The target was the SseB protein N-terminal domain-containing protein from Amycolatopsis.

Target sequence: MPENAAAGPTGAVEAPALIDPAWSPSDEQAVVPLDKIIGVWAADDKGQEPLFRPNPAYVPTEPGAHLDLVDGVLQLLARGADVGVPQLAAALADALLGIAVDDEGTALVRPAPDGMPSVLVATAPGHRPPVDTPGWRAVTVAKLARFLPEQGVDVLLNPGAPTSMRVSAGLIREAAGQLQVHSGKFEGRK

Starting minibinder: NKYDYSNDDDFNKGGARIKIEKDEDEYSAHEEYMFTLLLIMAYMKGFMDSNLSKMSIEELKEYLKKKFGDNGEEFEKMMSKLKKILSQ

This is the structural model for those sequences.
């Protein structure tokens, strides 16, 4: 559940939005401006479960602040905070991500800094510019898990960012399994 | 700081190409961000409908235009601002 929920029904607005933590209402500005909303949770037009959608207009009050929930975990990891794979998988499970593709829709695969072949994923629009690609496709971890080969190709999150991280295809599948945990354990998959 | 490589086929060998299939009614990444901006604008204006996120981009644009009523000039100013944001 988002921590910074919008005003309740008496204000005629409820929005599942994440607001810049350094922004506060004042007498001069009681309503959050567009550029201080980090993003929103919203289902797609097919009624699927809500995903976190980063706001392309977001301008962090603090320079270098995270642009989305996955980026937030990546920044904590880079600082040595006591977070790890479970927190990253949970953030990925809720994320609407961008994957770099060529003109034919084929994912670009490039070596990560450690040499591992990886698809290139931006967790928010602000992380796209470092990647030289003709295009992007929106993906969830469920879609990404479907397309990644069983082994040999991982995922490089936010290439070119100081907090960029290569994550294994296994972590992507773990995050995708969190979306399916309620239905999957008893079916006898083939 | 651009992430740039000179050769993209080193890692897509033996027919193991990773095609990211696009469903017929699936939005492009640009369209997904326009949809997100339109949702945010509706929420900021206090417009309430139980299933705004289930609308198409076209339906959401029409919803917002209708809610602006006689303020069509203001609606068009909003749309221009959102388009500018997405064009960088």
């Amino acid at each position: 559940m988002p921590e910074n929920a919008a005003a309740g029904p008496t204000g005629a607005v409820e929005a599942p939005a994440l607001i810049d933590p350094a922004w506060s209402p004042s007498d001069e500005q009681a309503v959050v401006p567009l550029d201080k909303i980090i993003g929103v949770w919203a289902a797609d037009d097919k009624g699927q479960e809500p995903l976190f959608r980063p706001n392309p207009a977001y301008v962090p009050t603090e320079p270098g602040a995270h642009l989305d929930l996955v980026d937030g975990v990546l920044q904590l990891l880079a600082r040595g905070a006591d977070v790890g794979v479970p927190q990253l998988a949970a953030a990925l499970a809720d994320a609407l991500l961008g994957i770099a593709v060529d003109d034919e829709g084929t994912a670009l695969v490039r070596p990560a800094p450690d040499g591992m072949p990886s698809v290139l994923v931006a967790t928010a629009p602000g992380h796209r510019p470092p990647v030289d690609t003709p295009g992007w496709r929106a993906v969830t971890v469920a879609k990404l898990a479907r397309f990644l080969p069983e082994q040999g190709v991982d995922v490089l999150l936010n290439p070119g960012a100081p907090t960029s991280m290569r994550v294994s295809a296994g972590l992507i599948r773990e995050a995708a399994g969190q979306l399916q945990v309620h239905s999957g354990k008893f079916e006898g998959r083939k | 700081n651009k992430y740039d490589y000179s050769n993209d086929d080193d890692f897509n060998k033996g027919g193991a190409r990773i095609k990211i299939e696009k469903d017929e009614d699936e939005y492009s990444a640009h369209e997904e961000y326009m949809f997100t901006l339109l949702l945010i604008m509706a929420y900021m204006k206090g417009f309430m409908d139980s299933n705004l996120s289930k609308m198409s981009i076209e339906e959401l644009k029409e919803y917002l235009k209708k809610k602006f009523g006689d303020n069509g000039e203001e609606f068009e100013k909003m749309m221009s601002k959102l388009k500018k944001i997405l064009s960088q």

All structures and binding effects here were computed, and none was tested experimentally.

The first candidate made two swaps in the binder, K2R and L37N. Lys2 had grazed target Pro130, while Leu37, in helix 2, rested on target Pro56. Predicted affinity was far lower, so the starting design remained the reference, the best so far. Arg2 brushed target Gln151, and Asn37 added a hydrogen bond to target Asn55. Burying a polar group may have cost more than that bond repaid, though neither swap was tried alone.

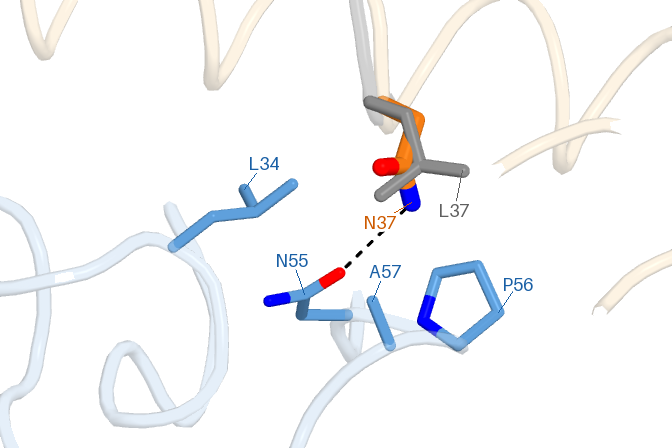
L37N is shown with the old side chain gray, the new one orange, and target Leu34, Asn55, Pro56 and Ala57 blue. The close-ups each come from a single predicted structure, whose polar contacts are dashed; the text goes by what most predictions agree on, which may be fewer bonds.

Next came G15R and Y33F. Binder Gly15 had no steady partner, while Tyr33 lay against target Pro56, Pro125 and Arg128, hydrogen-bonding to the arginine. The modelled interaction got stronger, and both swaps entered the reference. Phe33 kept the packing without the bond, and Arg15 skimmed target Arg110. The pose shifted, bringing binder Lys2 and Tyr3 against target Gln151, which may have contributed.

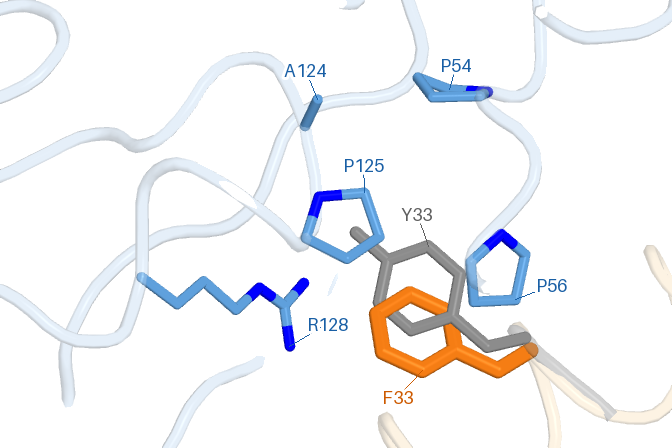
Y33F is shown with target Pro56, Pro125 and Arg128.

K19D and F35L changed a loop lysine that grazed target Thr106 and Phe147, and a ring lying on target Arg53. The pair was predicted to be harmless, leaving the reference as it was. Asp19 stayed peripheral and Leu35 only brushed Arg53, suggesting that neither original side chain was essential.

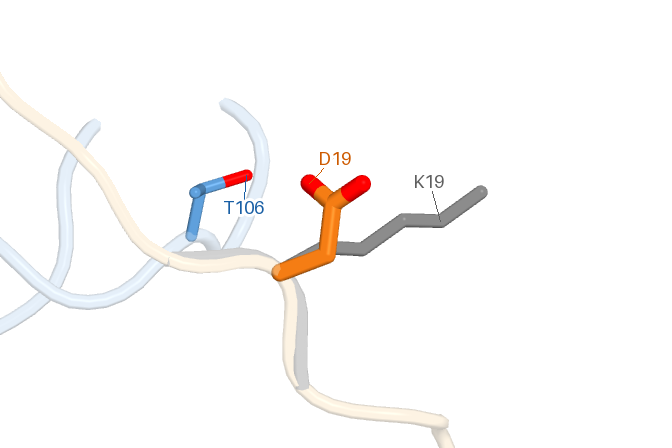
K19D appears beside target Thr106.

The fourth candidate carried N1D and E32N. Binder Asn1 had skimmed target Pro149 and Glu150, while Glu32 salt-bridged target Arg53 and touched Ala138. Predicted affinity hardly moved, and neither swap was kept. Asp1 bonded to the backbone of target Glu150 and Gln151, and Asn32 hydrogen-bonded to Arg53, perhaps standing in for the bridge.

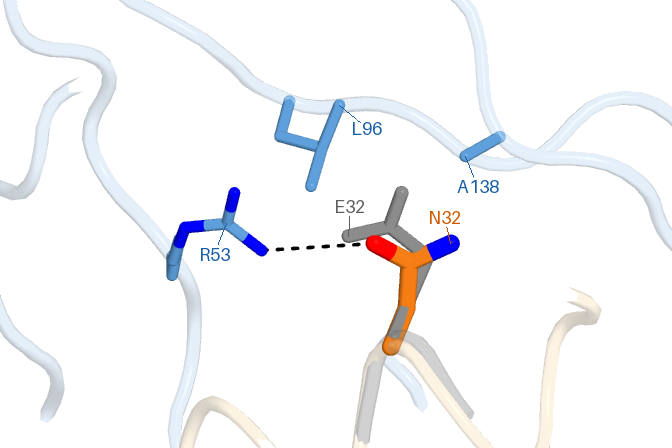
E32N is drawn with target Arg53, Leu96 and Ala138.

D23S and E32G replaced two binder acids that paired with target Lys143 and Arg53, respectively. This was computed to be highly unfavorable and was dropped. Ser23 still hydrogen-bonded to Lys143, but Gly32 held nothing. Since asparagine had been tolerated at 32, losing Arg53 altogether or loosening the helix with glycine seemed likelier causes than losing that charge, although Ser23 could have shared the blame.

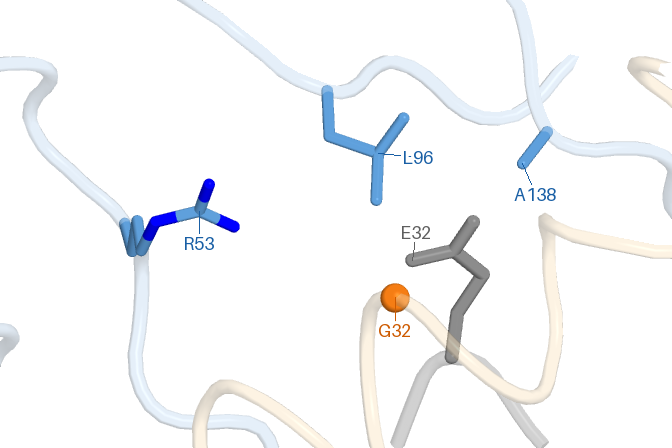
E32G is drawn with target Arg53, Leu96 and Ala138.

Then came E26R and M44Q. Binder Glu26 had bridged target Arg137 and Lys143, and Met44 nestled against target Pro33, Leu34 and Ile37. The modelled interaction was about as strong, so the reference stood. Arg26 paired with target Asp45, while Gln44 kept Leu34 and bonded to the backbone of target Val32. Binder Asp25 picked up Lys143, possibly compensating.

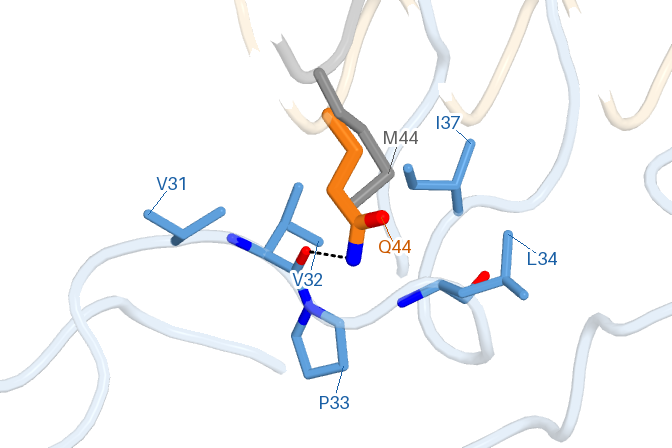
M44Q appears with target Val32, Pro33, Leu34 and Ile37.

The seventh candidate combined I18L and F35I. Binder Ile18 had shared a backbone hydrogen bond with target Ala107 and touched Val109, Phe147 and Val153; Phe35 leaned on target Arg53. Predicted affinity was similar, and the reference stayed. Leu18 kept the bond and met target Phe147, Leu148 and Pro149, apparently a comparable hydrophobic fit. Ile35 scarcely reached Arg53.

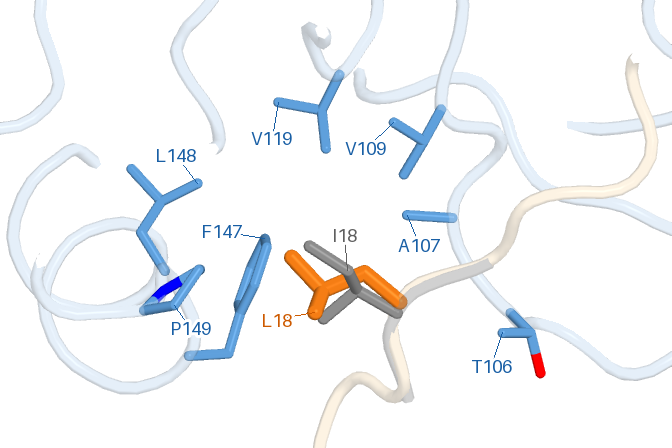
I18L is shown with target Ala107, Val109, Phe147, Leu148 and Pro149.

A16I and L86F followed. Binder Ala16 had sat against target Val109, their backbones hydrogen-bonded, and Leu86, in helix 4, touched target Pro56. The pair was predicted to diminish binding sharply and was discarded. Neither new residue held a contact, the pose moved, and the binder's N-terminus left target Gln151. A branched side chain at 16 may have disrupted the backbone pairing, though the swaps were not separated.

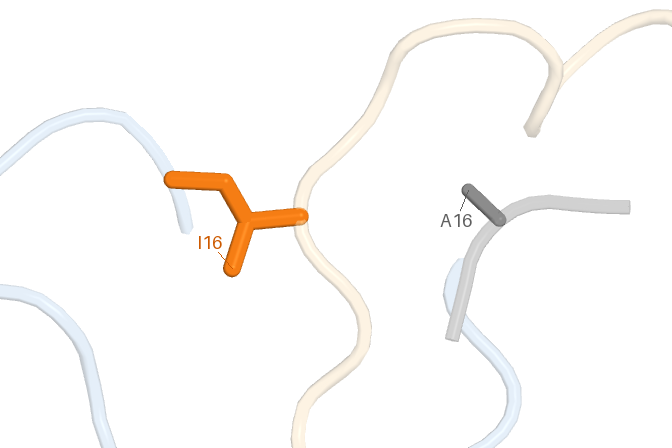
A16I is shown with the old binder laid onto the new pose and no target residue close enough to draw.

With R17K and S53N, the next candidate altered an arginine that bridged target Asp102 and lay by Thr106, Leu108 and Arg110, plus a serine touching target Ala42. The effect was computed to be neutral, and neither was retained. Lys17 preserved the bridge and Asn53 the Ala42 contact, which probably explained the tie.

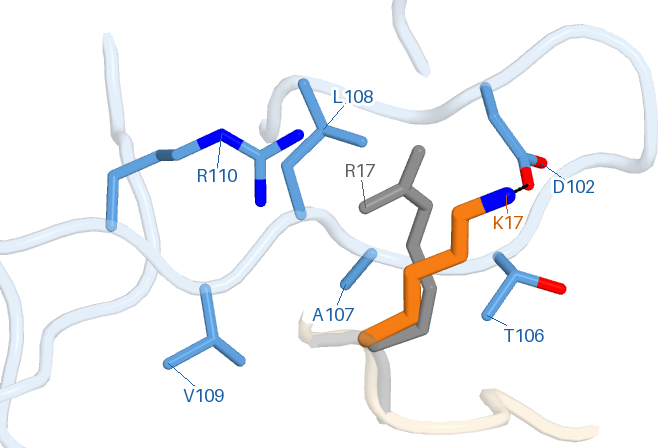
R17K appears with target Asp102, Thr106, Leu108 and Arg110.

K19W and G46D both fell in binder loops, where Lys19 grazed target Thr106 and Phe147 and Gly46 had no steady partner. The modelled interaction got much weaker, and the reference held. Trp19 remained marginal and Asp46 made no lasting contact, so their own contacts explained little. Binder Met41, Tyr43 and Met44 each lost some packing, hinting that the nearby loop needed glycine's flexibility.

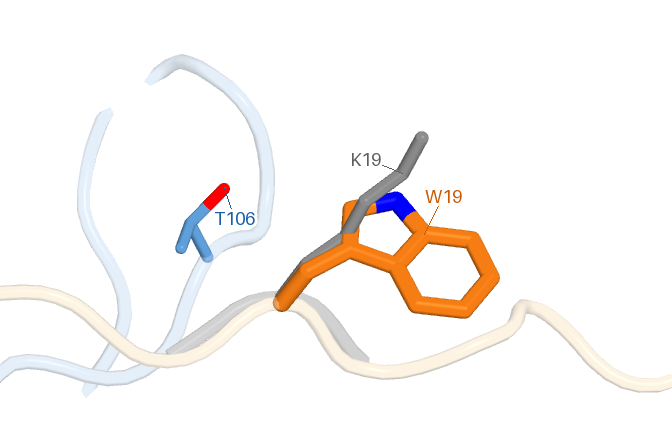
K19W appears beside target Thr106.

Next, Y43A and L86M replaced a tyrosine lying on target Ala15, Pro16 and Val40, and the leucine on target Pro56. Predicted affinity stayed level, and the reference was unchanged. Ala43 only skimmed the target and Met86 lost hold, so those contacts seemed dispensable. That cast more suspicion on A16I earlier.

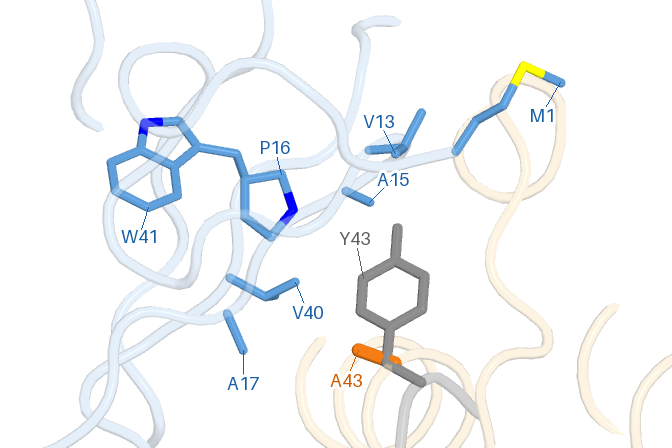
Y43A is drawn with target Ala15, Pro16, Ala17 and Val40.

The twelfth candidate brought E21P and F33D. The backbone of binder Glu21 had bonded to target Arg137, and Phe33 covered target Pro56, Pro125 and Arg128. Together they were predicted to boost binding, and this became the reference. Pro21 added a backbone hydrogen bond to target Lys143 and packing against Phe147, while Asp33 kept Pro56 and salt-bridged Arg128. A stiffer loop, a matched charge, or both could have been responsible.

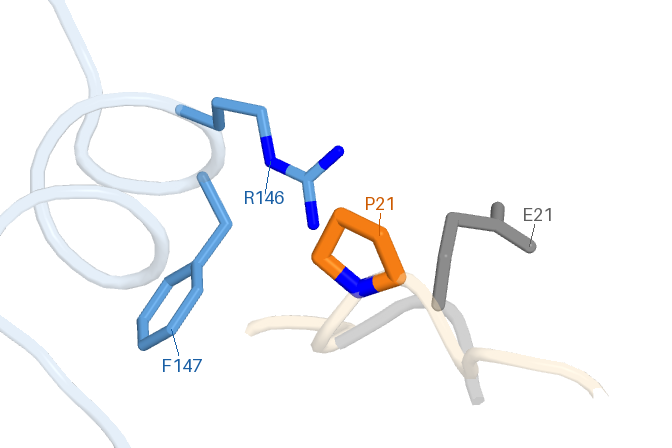
E21P is shown with target Arg146 and Phe147.

On that background came N7K and F35L. Binder Asn7 had no steady contact, and Phe35 still lay on target Arg53. The swaps were predicted to be harmless but were not adopted. Lys7 stayed free and Leu35 packed against Arg53, again suggesting that the ring was optional.

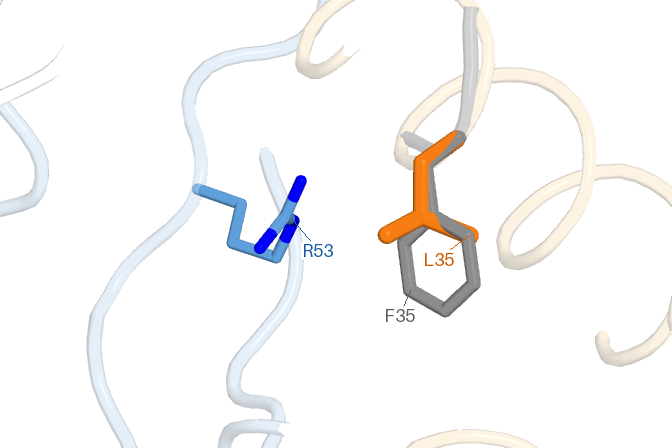
F35L appears beside target Arg53.

D23E and G69P changed an aspartate bridging target Lys143 and Arg146, and a loop glycine without a target partner. The modelled interaction was little changed, leaving the reference in place. Glu23 bridged only Arg146, which apparently sufficed, and Pro69 stayed off the target.

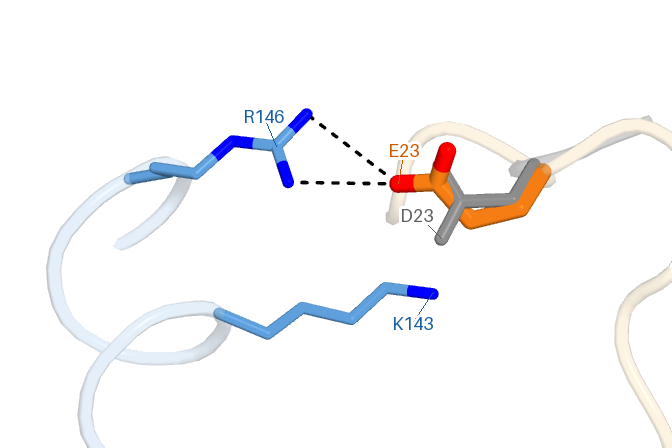
D23E is drawn with target Lys143 and Arg146.

I18L then returned alongside S53Q. Binder Ile18 had sat among target Val109, Phe147, Pro149 and Val153, while Ser53 touched target Ala42 and bonded to the backbone of Ala43. Predicted affinity roughly matched the reference, which stayed. Leu18 met target Val119, Leu148 and Pro149, seemingly an even trade, and Gln53 reproduced serine's contacts.

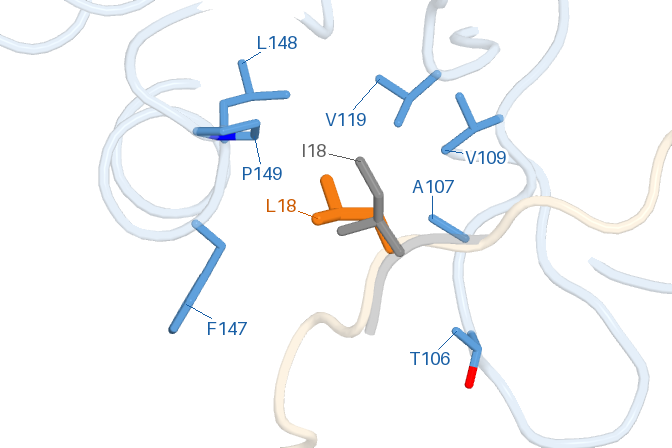
I18L is shown with target Val109, Val119, Leu148 and Pro149.

Another candidate paired K2A with L39E. Binder Lys2 had rested on target Gln151, and Leu39, in helix 2, just reached target Ala42. This was computed to be unfavorable and was set aside. Ala2 barely met Gln151; Glu39 pressed on Ala42, while binder Phe35, Tyr43 and Ser53 each lost a contact. A charge on this helix face may have unsettled the surrounding packing.

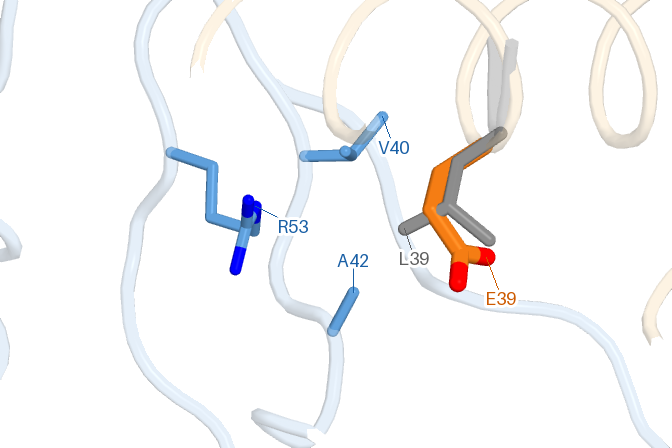
L39E appears with target Val40, Ala42 and Arg53.

K2N and I18L revisited the lysine on target Gln151 and the isoleucine by target Val109 and Phe147. Predicted affinity was essentially unchanged, and so the reference remained. Leu18 settled as in its previous appearance. Asn2 only brushed Gln151, suggesting that this contact mattered little and that L39E had caused the preceding loss.

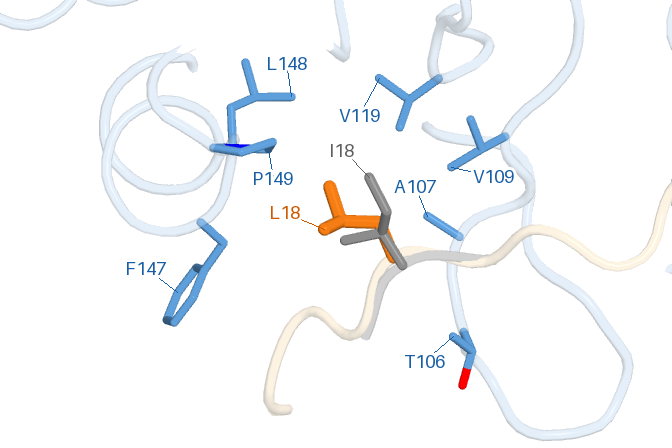
I18L is drawn with target Ala107, Val119, Leu148 and Pro149.

The best design overall carried G15R, E21P and Y33D, the last by way of phenylalanine. Its predicted affinity was far higher than the start's, and its interface was modelled with confidence.

Final sequence: NKYDYSNDDDFNKGRARIKIPKDEDEYSAHEEDMFTLLLIMAYMKGFMDSNLSKMSIEELKEYLKKKFGDNGEEFEKMMSKLKKILSQ

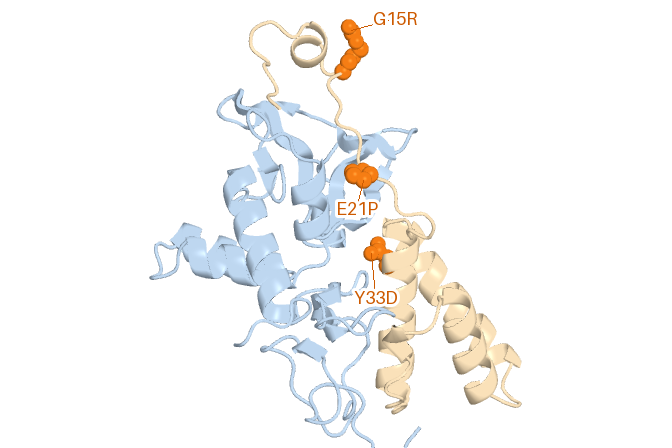
The whole final complex is shown with the target pale blue, the binder pale orange, and side chains that differ from the start as orange spheres.

The predictions favored a binder loop whose backbone at 16 and 18 paired with target Val109 and Ala107, with a small residue at 16, isoleucine or leucine at 18, and a positive charge at 17 for target Asp102. Binder Phe11 and Ile20, never varied, supplied hydrophobic packing. Pro21 met target Phe147, and acids at 23 and 26 faced the basic patch around target Lys143, though 26 tolerated reversal.

Along helix 2, the models favored a polar partner at 32 for target Arg53, aspartate at 33 for target Arg128, and nonpolar residues at 37 and 40 over target Pro56 and Leu34. Binder positions 35, 43, 44 and 53 were forgiving. The likeliest things to avoid, all inferred from paired swaps, were bulk at 16, glycine at 32, polarity at 37, an acid at 39, and replacing Gly46.